# Fitting a minibinder to a MarR-type protein

The site on this HTH marR-type domain-containing protein from Lactobacillaceae posed an awkward chemical problem. Its few hydrophobic side chains lay among lysines and arginines, which are flexible and costly to pull out of water. A script made substitutions in a 71-residue minibinder, and each round was compared with the best design so far, called the reference. All structures and binding changes described here are computational predictions rather than observations.

Target sequence: MIDELRQIGTFSRRATASANHEFASQGLNNNRFQYLLRICERPGLFFDALAADMAVDRTTSFRAVQKLIAEGYVEKRPDAVNKKVRRLFPTEKATALYPTIHQFEAGVADRTIGSLTPGEQQLLAELLTKINAQL

Starting binder: MDEEKYEIFKKVFKKLVKEKMGVEDDKEVEKTVESFLEDEEPTLDGIEMVLYDIFSLEDVEEYLERVKEEN

Here is the predicted structure of the unmutated complex.
Amino acid sequence: MIDELRQIGTFSRRATASANHEFASQGLNNNRFQYLLRICERPGLFFDALAADMAVDRTTSFRAVQKLIAEGYVEKRPDAVNKKVRRLFPTEKATALYPTIHQFEAGVADRTIGSLTPGEQQLLAELLTKINAQL
Amino acid sequence: MDEEKYEIFKKVFKKLVKEKMGVEDDKEVEKTVESFLEDEEPTLDGIEMVLYDIFSLEDVEEYLERVKEEN
């Protein structure tokens, strides 16, 4: 059981390492590309929801989003109903880059998870869902 | 007046860091709050904006009520 836990962690770090390296010159290292992908896919997300979805602490997530804003990828807009809260939106710079990052991530998935049979992929998805529900 | 409201938001911020982020040590709570405010002006508008950016509307409003009742 401990060995499987450690292997999941190793896989996750290895699977994201190439994207972190590839997009570092554009300010998207340190998993910032993952935050950008989520914001592009769900425009108008609240920060709290984004941090929860990433399963990363608020301090680290806040820093990542601040970097994305500073780099011109993300902007905050007041919510239409409650103007005290702000939602996260991608800029044109972000949406222009999104297909490249998404394709890169898809390539990593194809080379790793794609090496499994369709039945193994379905089982893996089910098992990951079950064990993540315990945290 | 702005100073009084600022202290209310600061108390709310500390409570939320302690209770919603699980930071038990008061010195670490202070450091965490300072970390979130690092790039903002030390003004009422600045602290309020960051607070609502980091925590859910429901949590901020709940804790604002709690702190106001204490004062």

## Round 1: E38→R, D53→E, L57→K

Together, these substitutions were predicted to leave the binder about as potent as the starting design. R38 gave up a salt bridge to target R63 and lay against target Q66, while K57 lost touch with target V85. E53 kept the bridges to target K76 and R86 and reached target F47, R58 and F62 as the pose shifted. Gains and losses apparently cancelled, and the reference stayed.

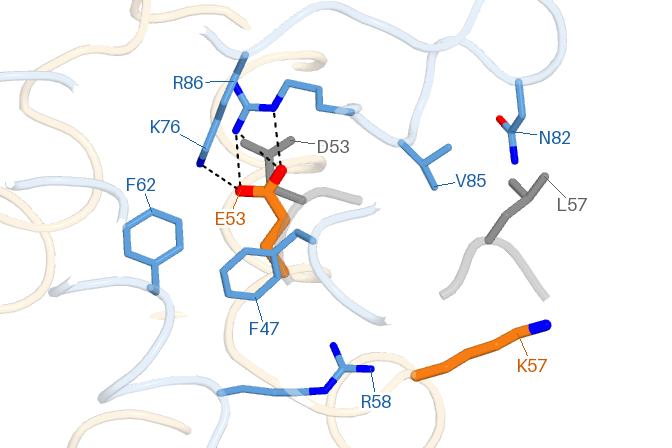
D53→E and L57→K near target F47, F62, K76, V85 and R86, with old side chains gray, new ones orange and target residues blue. Each close-up shows one of several predicted models, with close polar atoms joined by dashes; the text counts only contacts that most of the models share.

## Round 2: F36→Y, D53→P, S56→G

For predicted binding, this set was severely detrimental. F36 in helix 2 had rested on target R58, T59 and F62, and D53 in helix 3 had paired with target K76 and R86. Proline removed that charge and may have distorted the helix, but the variant could not be placed reliably.

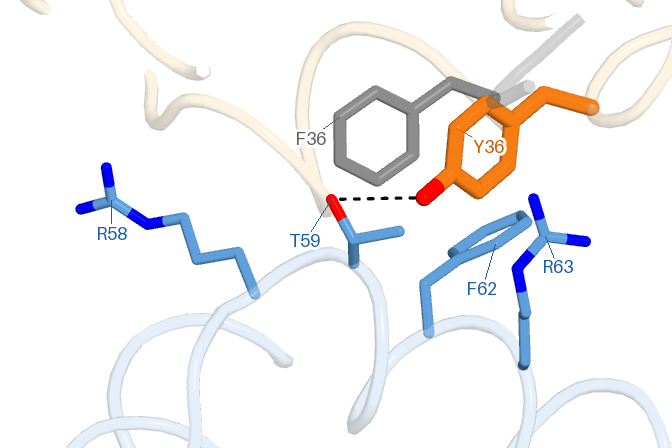
F36→Y with target R58, T59, F62 and R63.

## Round 3: M21→Y, F36→M

In the model, this form performed far worse than the reference. M21 in helix 1 and F36 had both touched target R58, and no dependable pose remained. A flexible methionine may have been a poor substitute for the flat ring, though the bulkier Y21 could also have interfered.

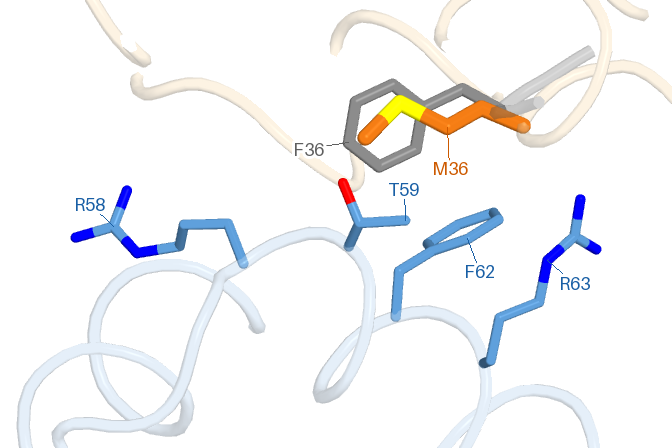
F36→M with target R58, T59, F62 and R63.

## Round 4: M21→E, D53→T

This variant behaved computationally as a badly compromised binder. Glutamate near target R58 looked chemically reasonable, but threonine could not reproduce the salt bridges of D53, and its branched side chain is less comfortable in a helix. With the pose uncertain, neither effect could be traced.

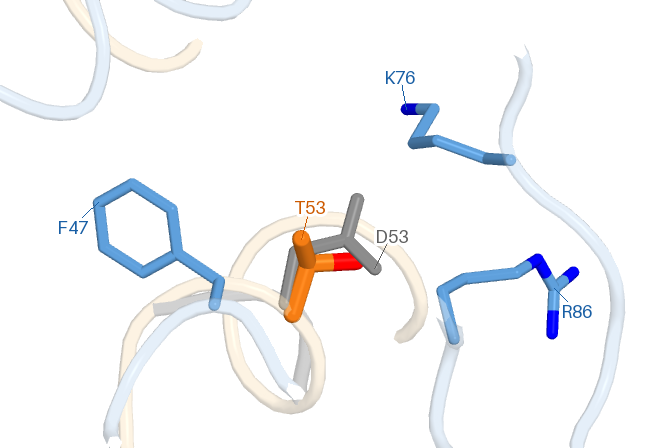
D53→T with target F47, K76 and R86.

## Round 5: D39→E, M49→Q, S56→Q

These substitutions were predicted to make the binder more potent, and all three entered the reference. Loop residue E39 reached target I69 and A70. Q49 in helix 3 stayed against target R86 and added a hydrogen bond to target K76, while Q56 settled on target R58 where serine had only grazed target D48.

The pose shifted, bringing S35 and F36 into backbone hydrogen bonds with target Q66. M21 and F36 left target R58, and E38 lost its bridge to target R63. Longer reach from the loops plausibly helped, but no substitution could be credited alone.

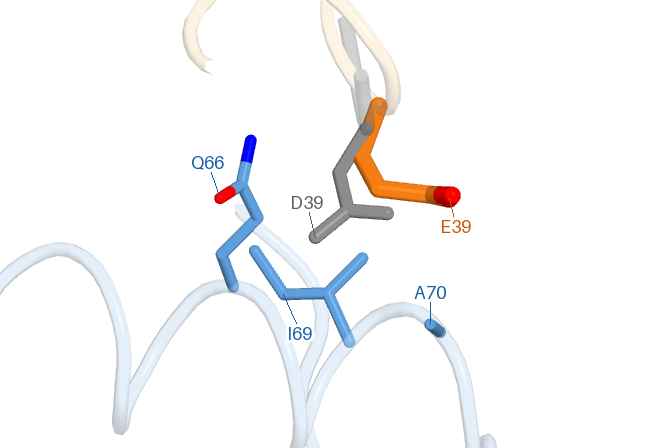
D39→E with target Q66, I69 and A70, the old binder laid onto the new pose.

## Round 6: F36→L, V50→Q, D59→E

The computed effect on binding was strongly detrimental. F36 and V50 had both packed against target F62, and loop residue D59 had paired with target K84. Shrinking one hydrophobic partner and making the other polar probably spoiled that patch, although no clear pose emerged.

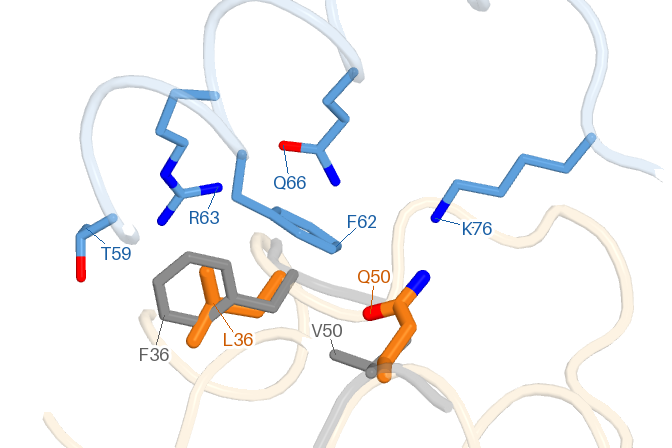
F36→L and V50→Q laid onto the earlier pose, with target T59, F62, R63 and Q66.

## Round 7: S35→A, L37→F, E40→G

This form was predicted to perform far worse than the reference. It lacked the serine hydroxyl that had bonded to target R63 and the carboxylate that had paired with target K76, while L37 had only brushed target Q66. Either polar loss might explain why it found no settled position.

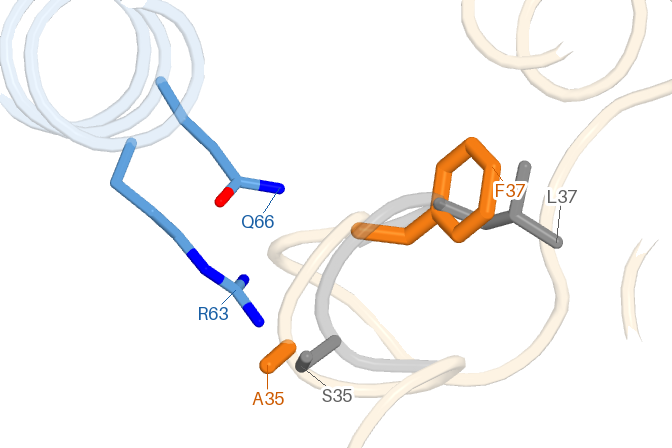
S35→A and L37→F laid onto the earlier pose, with target R63 and Q66.

## Round 8: L37→N, E39→D

The variant was modelled as a much weaker binder, with no trustworthy pose. Shortening E39 may have withdrawn it from target I69 and A70, though the starting design had docked with aspartate there. L37 hardly met the target, so any cost of asparagine may have fallen on helix 2 itself.

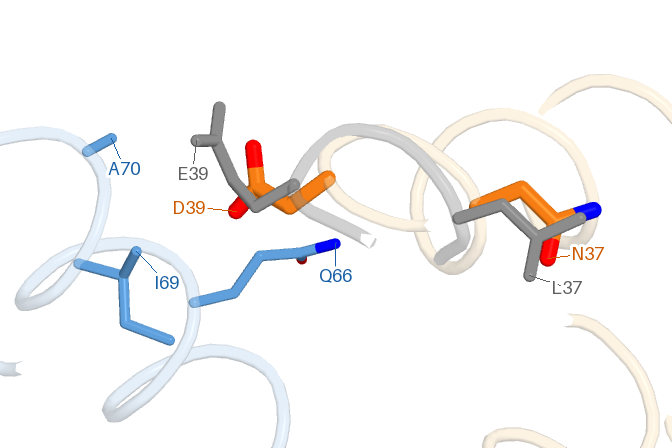
E39→D and L37→N with target Q66, I69 and A70.

## Round 9: K31→E, Q49→A

This pair raised predicted potency and was carried forward into the reference. A49 lost the hydrogen bond to target K76 but still touched target R86. Nearby, E41 gained a salt bridge to target R86, and D45 came against target K83 and K84, perhaps because the smaller side chain made room. Position 31 in helix 2 made no lasting contact in either form, though its charge reversal may have suited the basic surface.

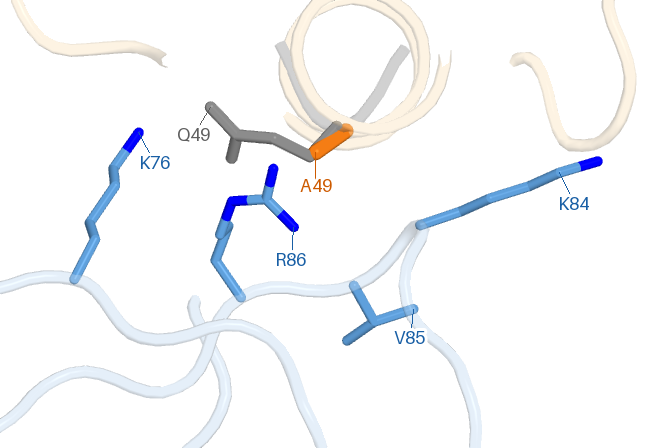
Q49→A with target K76, K84, V85 and R86.

## Round 10: F36→E, E41→Q, Y52→F

As far as modelled binding went, these substitutions were highly detrimental. They put a charge where F36 had met target F62, neutralized a partner of target R86, and removed the tyrosine hydroxyl that presumably bonded to target D48. Any of these could have contributed, and the binder's placement became uncertain.

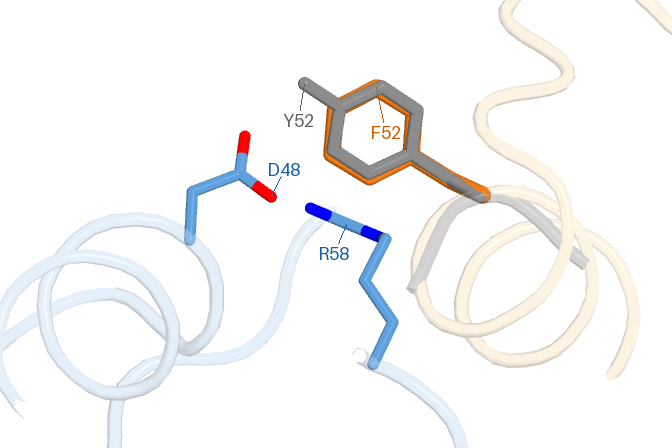
Y52→F laid onto the earlier pose, with target D48 and R58.

## Round 11: F36→L, E48→A

Against the target, this form was computed to perform far worse than the reference. Leucine offered less surface to target T59, F62 and R63, and alanine could not keep the salt bridge from helix 3 to target K84. No reliable pose remained, and the two costs could not be separated.

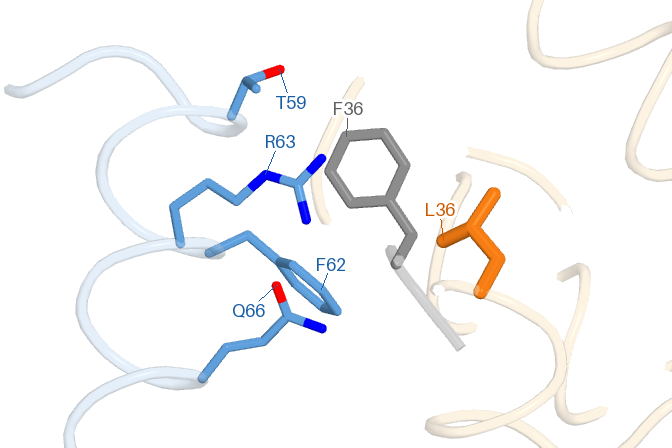
F36→L laid onto the earlier pose, with target T59, F62, R63 and Q66.

## Round 12: T32→Q, S35→Y

This variant behaved in the model as a weaker binder. Y35 kept the backbone hydrogen bond to target Q66 and leaned on that residue, but lost serine's bond to target R63. Q32, a turn earlier, picked up a bond to the same arginine. A flexible glutamine may have been an incomplete replacement for the short serine link.

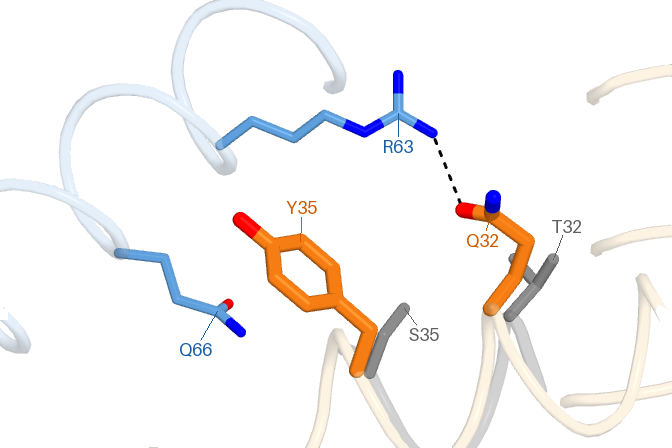
S35→Y and T32→Q with target R63 and Q66.

## Round 13: S35→A, D53→T

These substitutions were predicted to render the binder far less potent. A35 lost the hydrogen bond to target R63. T53 kept its contacts with target F47, R58 and F62 and removed a close like charge from beside target D48. Despite some new packing elsewhere, E41 left target R86 and D45 left target K83 and K84, and the losses apparently outweighed that relief.

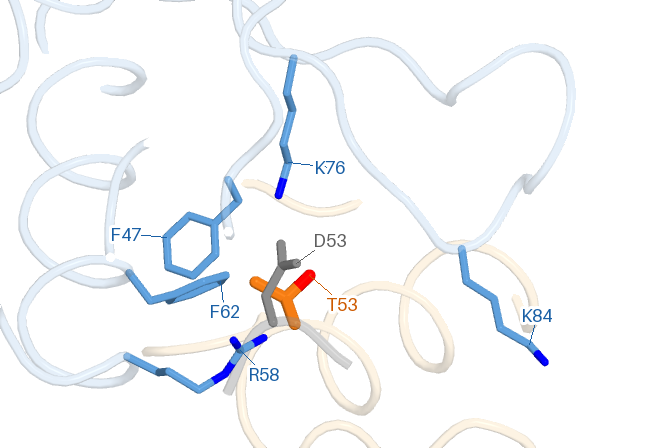
D53→T with target F47, R58 and F62.

## Round 14: F36→Y, E48→D, A49→V

For expected binding, this set was very detrimental. Modest as the changes were, they left no convincing pose. The added hydroxyl may have fitted poorly near target F62, the shorter acid may have missed target K84, or valine may have crowded target R86.

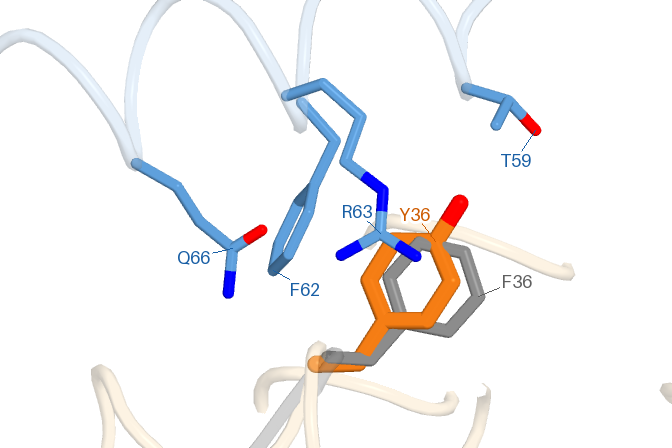
F36→Y laid onto the earlier pose, with target T59, F62, R63 and Q66.

## Round 15: V50→F, Q56→S

This form performed far worse than the reference in the prediction. A phenyl ring may have overfilled the space that V50 occupied beside target F62, and serine probably lacked the reach of Q56 toward target R58. The complex was too uncertain to tell.

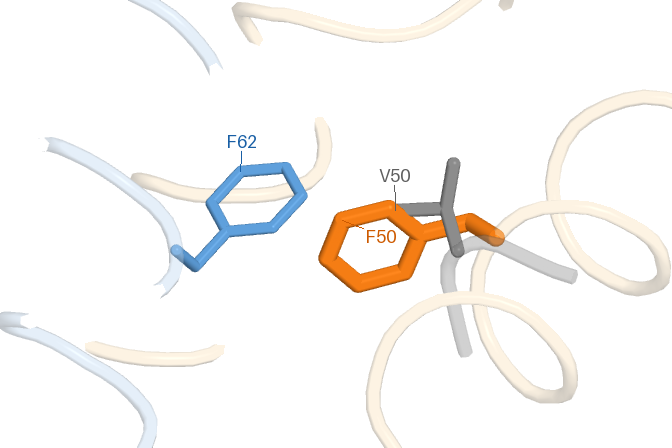
V50→F with target F62.

## Round 16: S35→N, A49→F, I54→G

The variant was modelled as a severely compromised binder that could not be docked with confidence. It altered the hydrogen-bonding partner of target R63, added bulk beside target R86, and stripped a side chain from against target F62. Glycine may also have loosened helix 3.

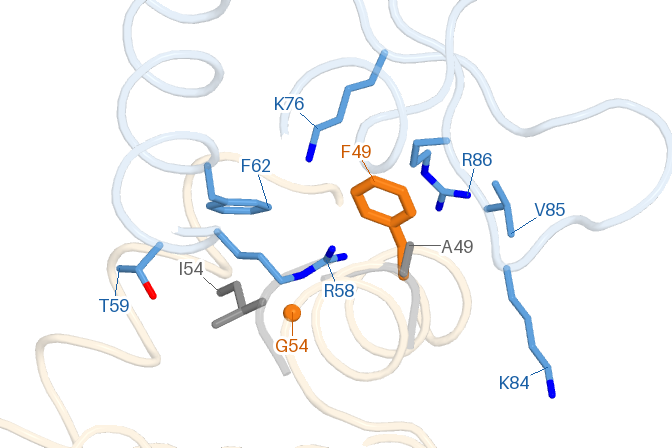
A49→F and I54→G laid onto the earlier pose, with target R58, F62, K76 and R86.

## Round 17: E38→Q, E39→R, I54→V

These substitutions lowered predicted potency relative to the reference. Q38 still skimmed target Q66, V54 still met target F62, and position 39 moved from target I69 to A70. The contacts explained little, though a less negative binder may have been less attracted to this site.

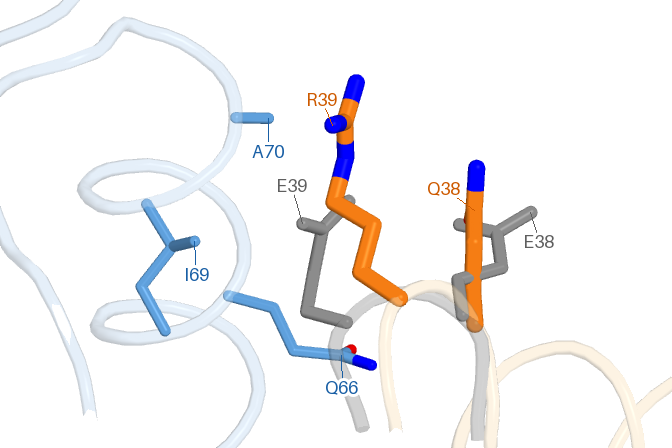
E39→R and E38→Q with target Q66, I69 and A70.

## Round 18: E38→K, D45→R

For computed binding, these charge reversals were detrimental. K38 remained peripheral, but R45 in helix 3 put a positive charge beside target K83 and lost contact with target K84. The bridge from E41 to target R86 also disappeared. Repulsion was a likely contributor.

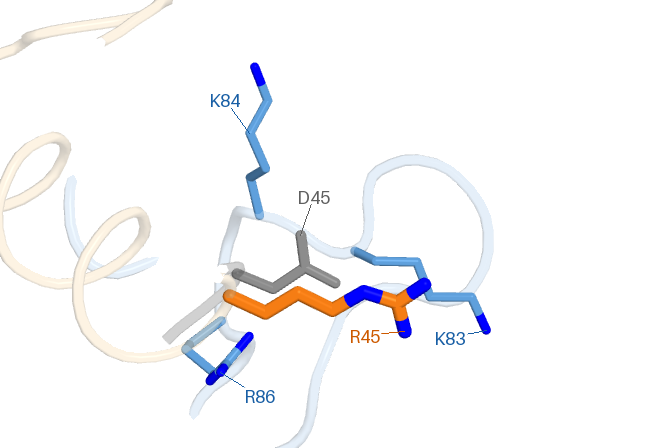
D45→R with target K83, K84 and R86.

## Round 19: L37→F, E40→S, D45→E

This form was predicted to perform far worse than the reference, and its position was poorly defined. E40 had bridged target K76 and R86, which neutral serine could not do. That seemed the likeliest cost, although the larger F37, or the longer E45 near target K83 and K84, may have added to it.

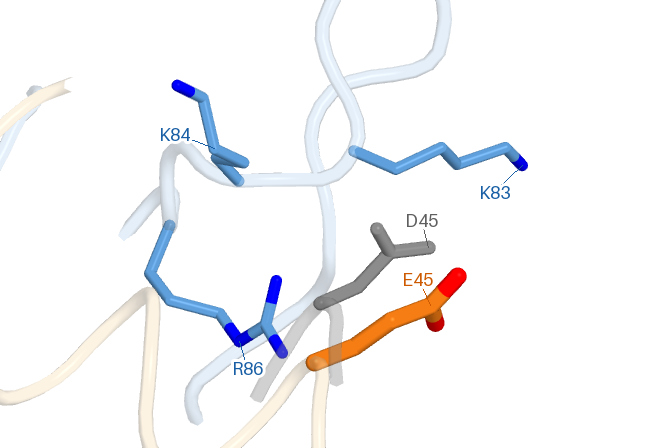
D45→E with target K83, K84 and R86.

## The resulting design and what the site favored

The best design came from round 9 and was predicted to bind far better than the start. Relative to that sequence, it carried K31→E, D39→E, M49→A and S56→Q.

Final binder: MDEEKYEIFKKVFKKLVKEKMGVEDDKEVEETVESFLEEEEPTLDGIEAVLYDIFQLEDVEEYLERVKEEN

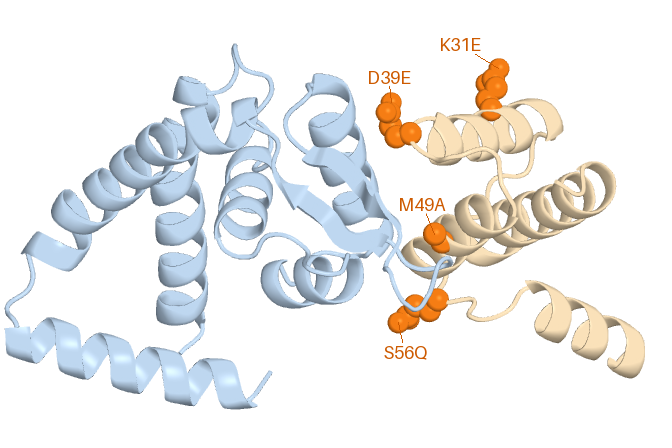
The whole final complex, with the target pale blue, the binder pale orange and side chains that differ from the start as orange spheres.

The predictions favored a closely fitted hydrophobic patch around target F62, with phenylalanine at binder position 36 and aliphatic side chains at 50 and 54. Beside it they favored acids: E40 and E41 at target R86, with E40 also reaching target K76, and D45, E48 and D59 around target K83 and K84. Hydroxyls on S35 and Y52 suited target R63 and D48, respectively. The best design also had a small residue at 49 and longer polar ones at 39 and 56, reaching target I69 and R58.

The predictions argued against replacing F36, since every variant that did so fared far worse. They also disfavored designs that lost S35, neutralized E40 or E48, changed V50 or I54, or set a positive charge against the target's lysines. Because substitutions always came in groups, each of these preferences remained an inference about the individual position.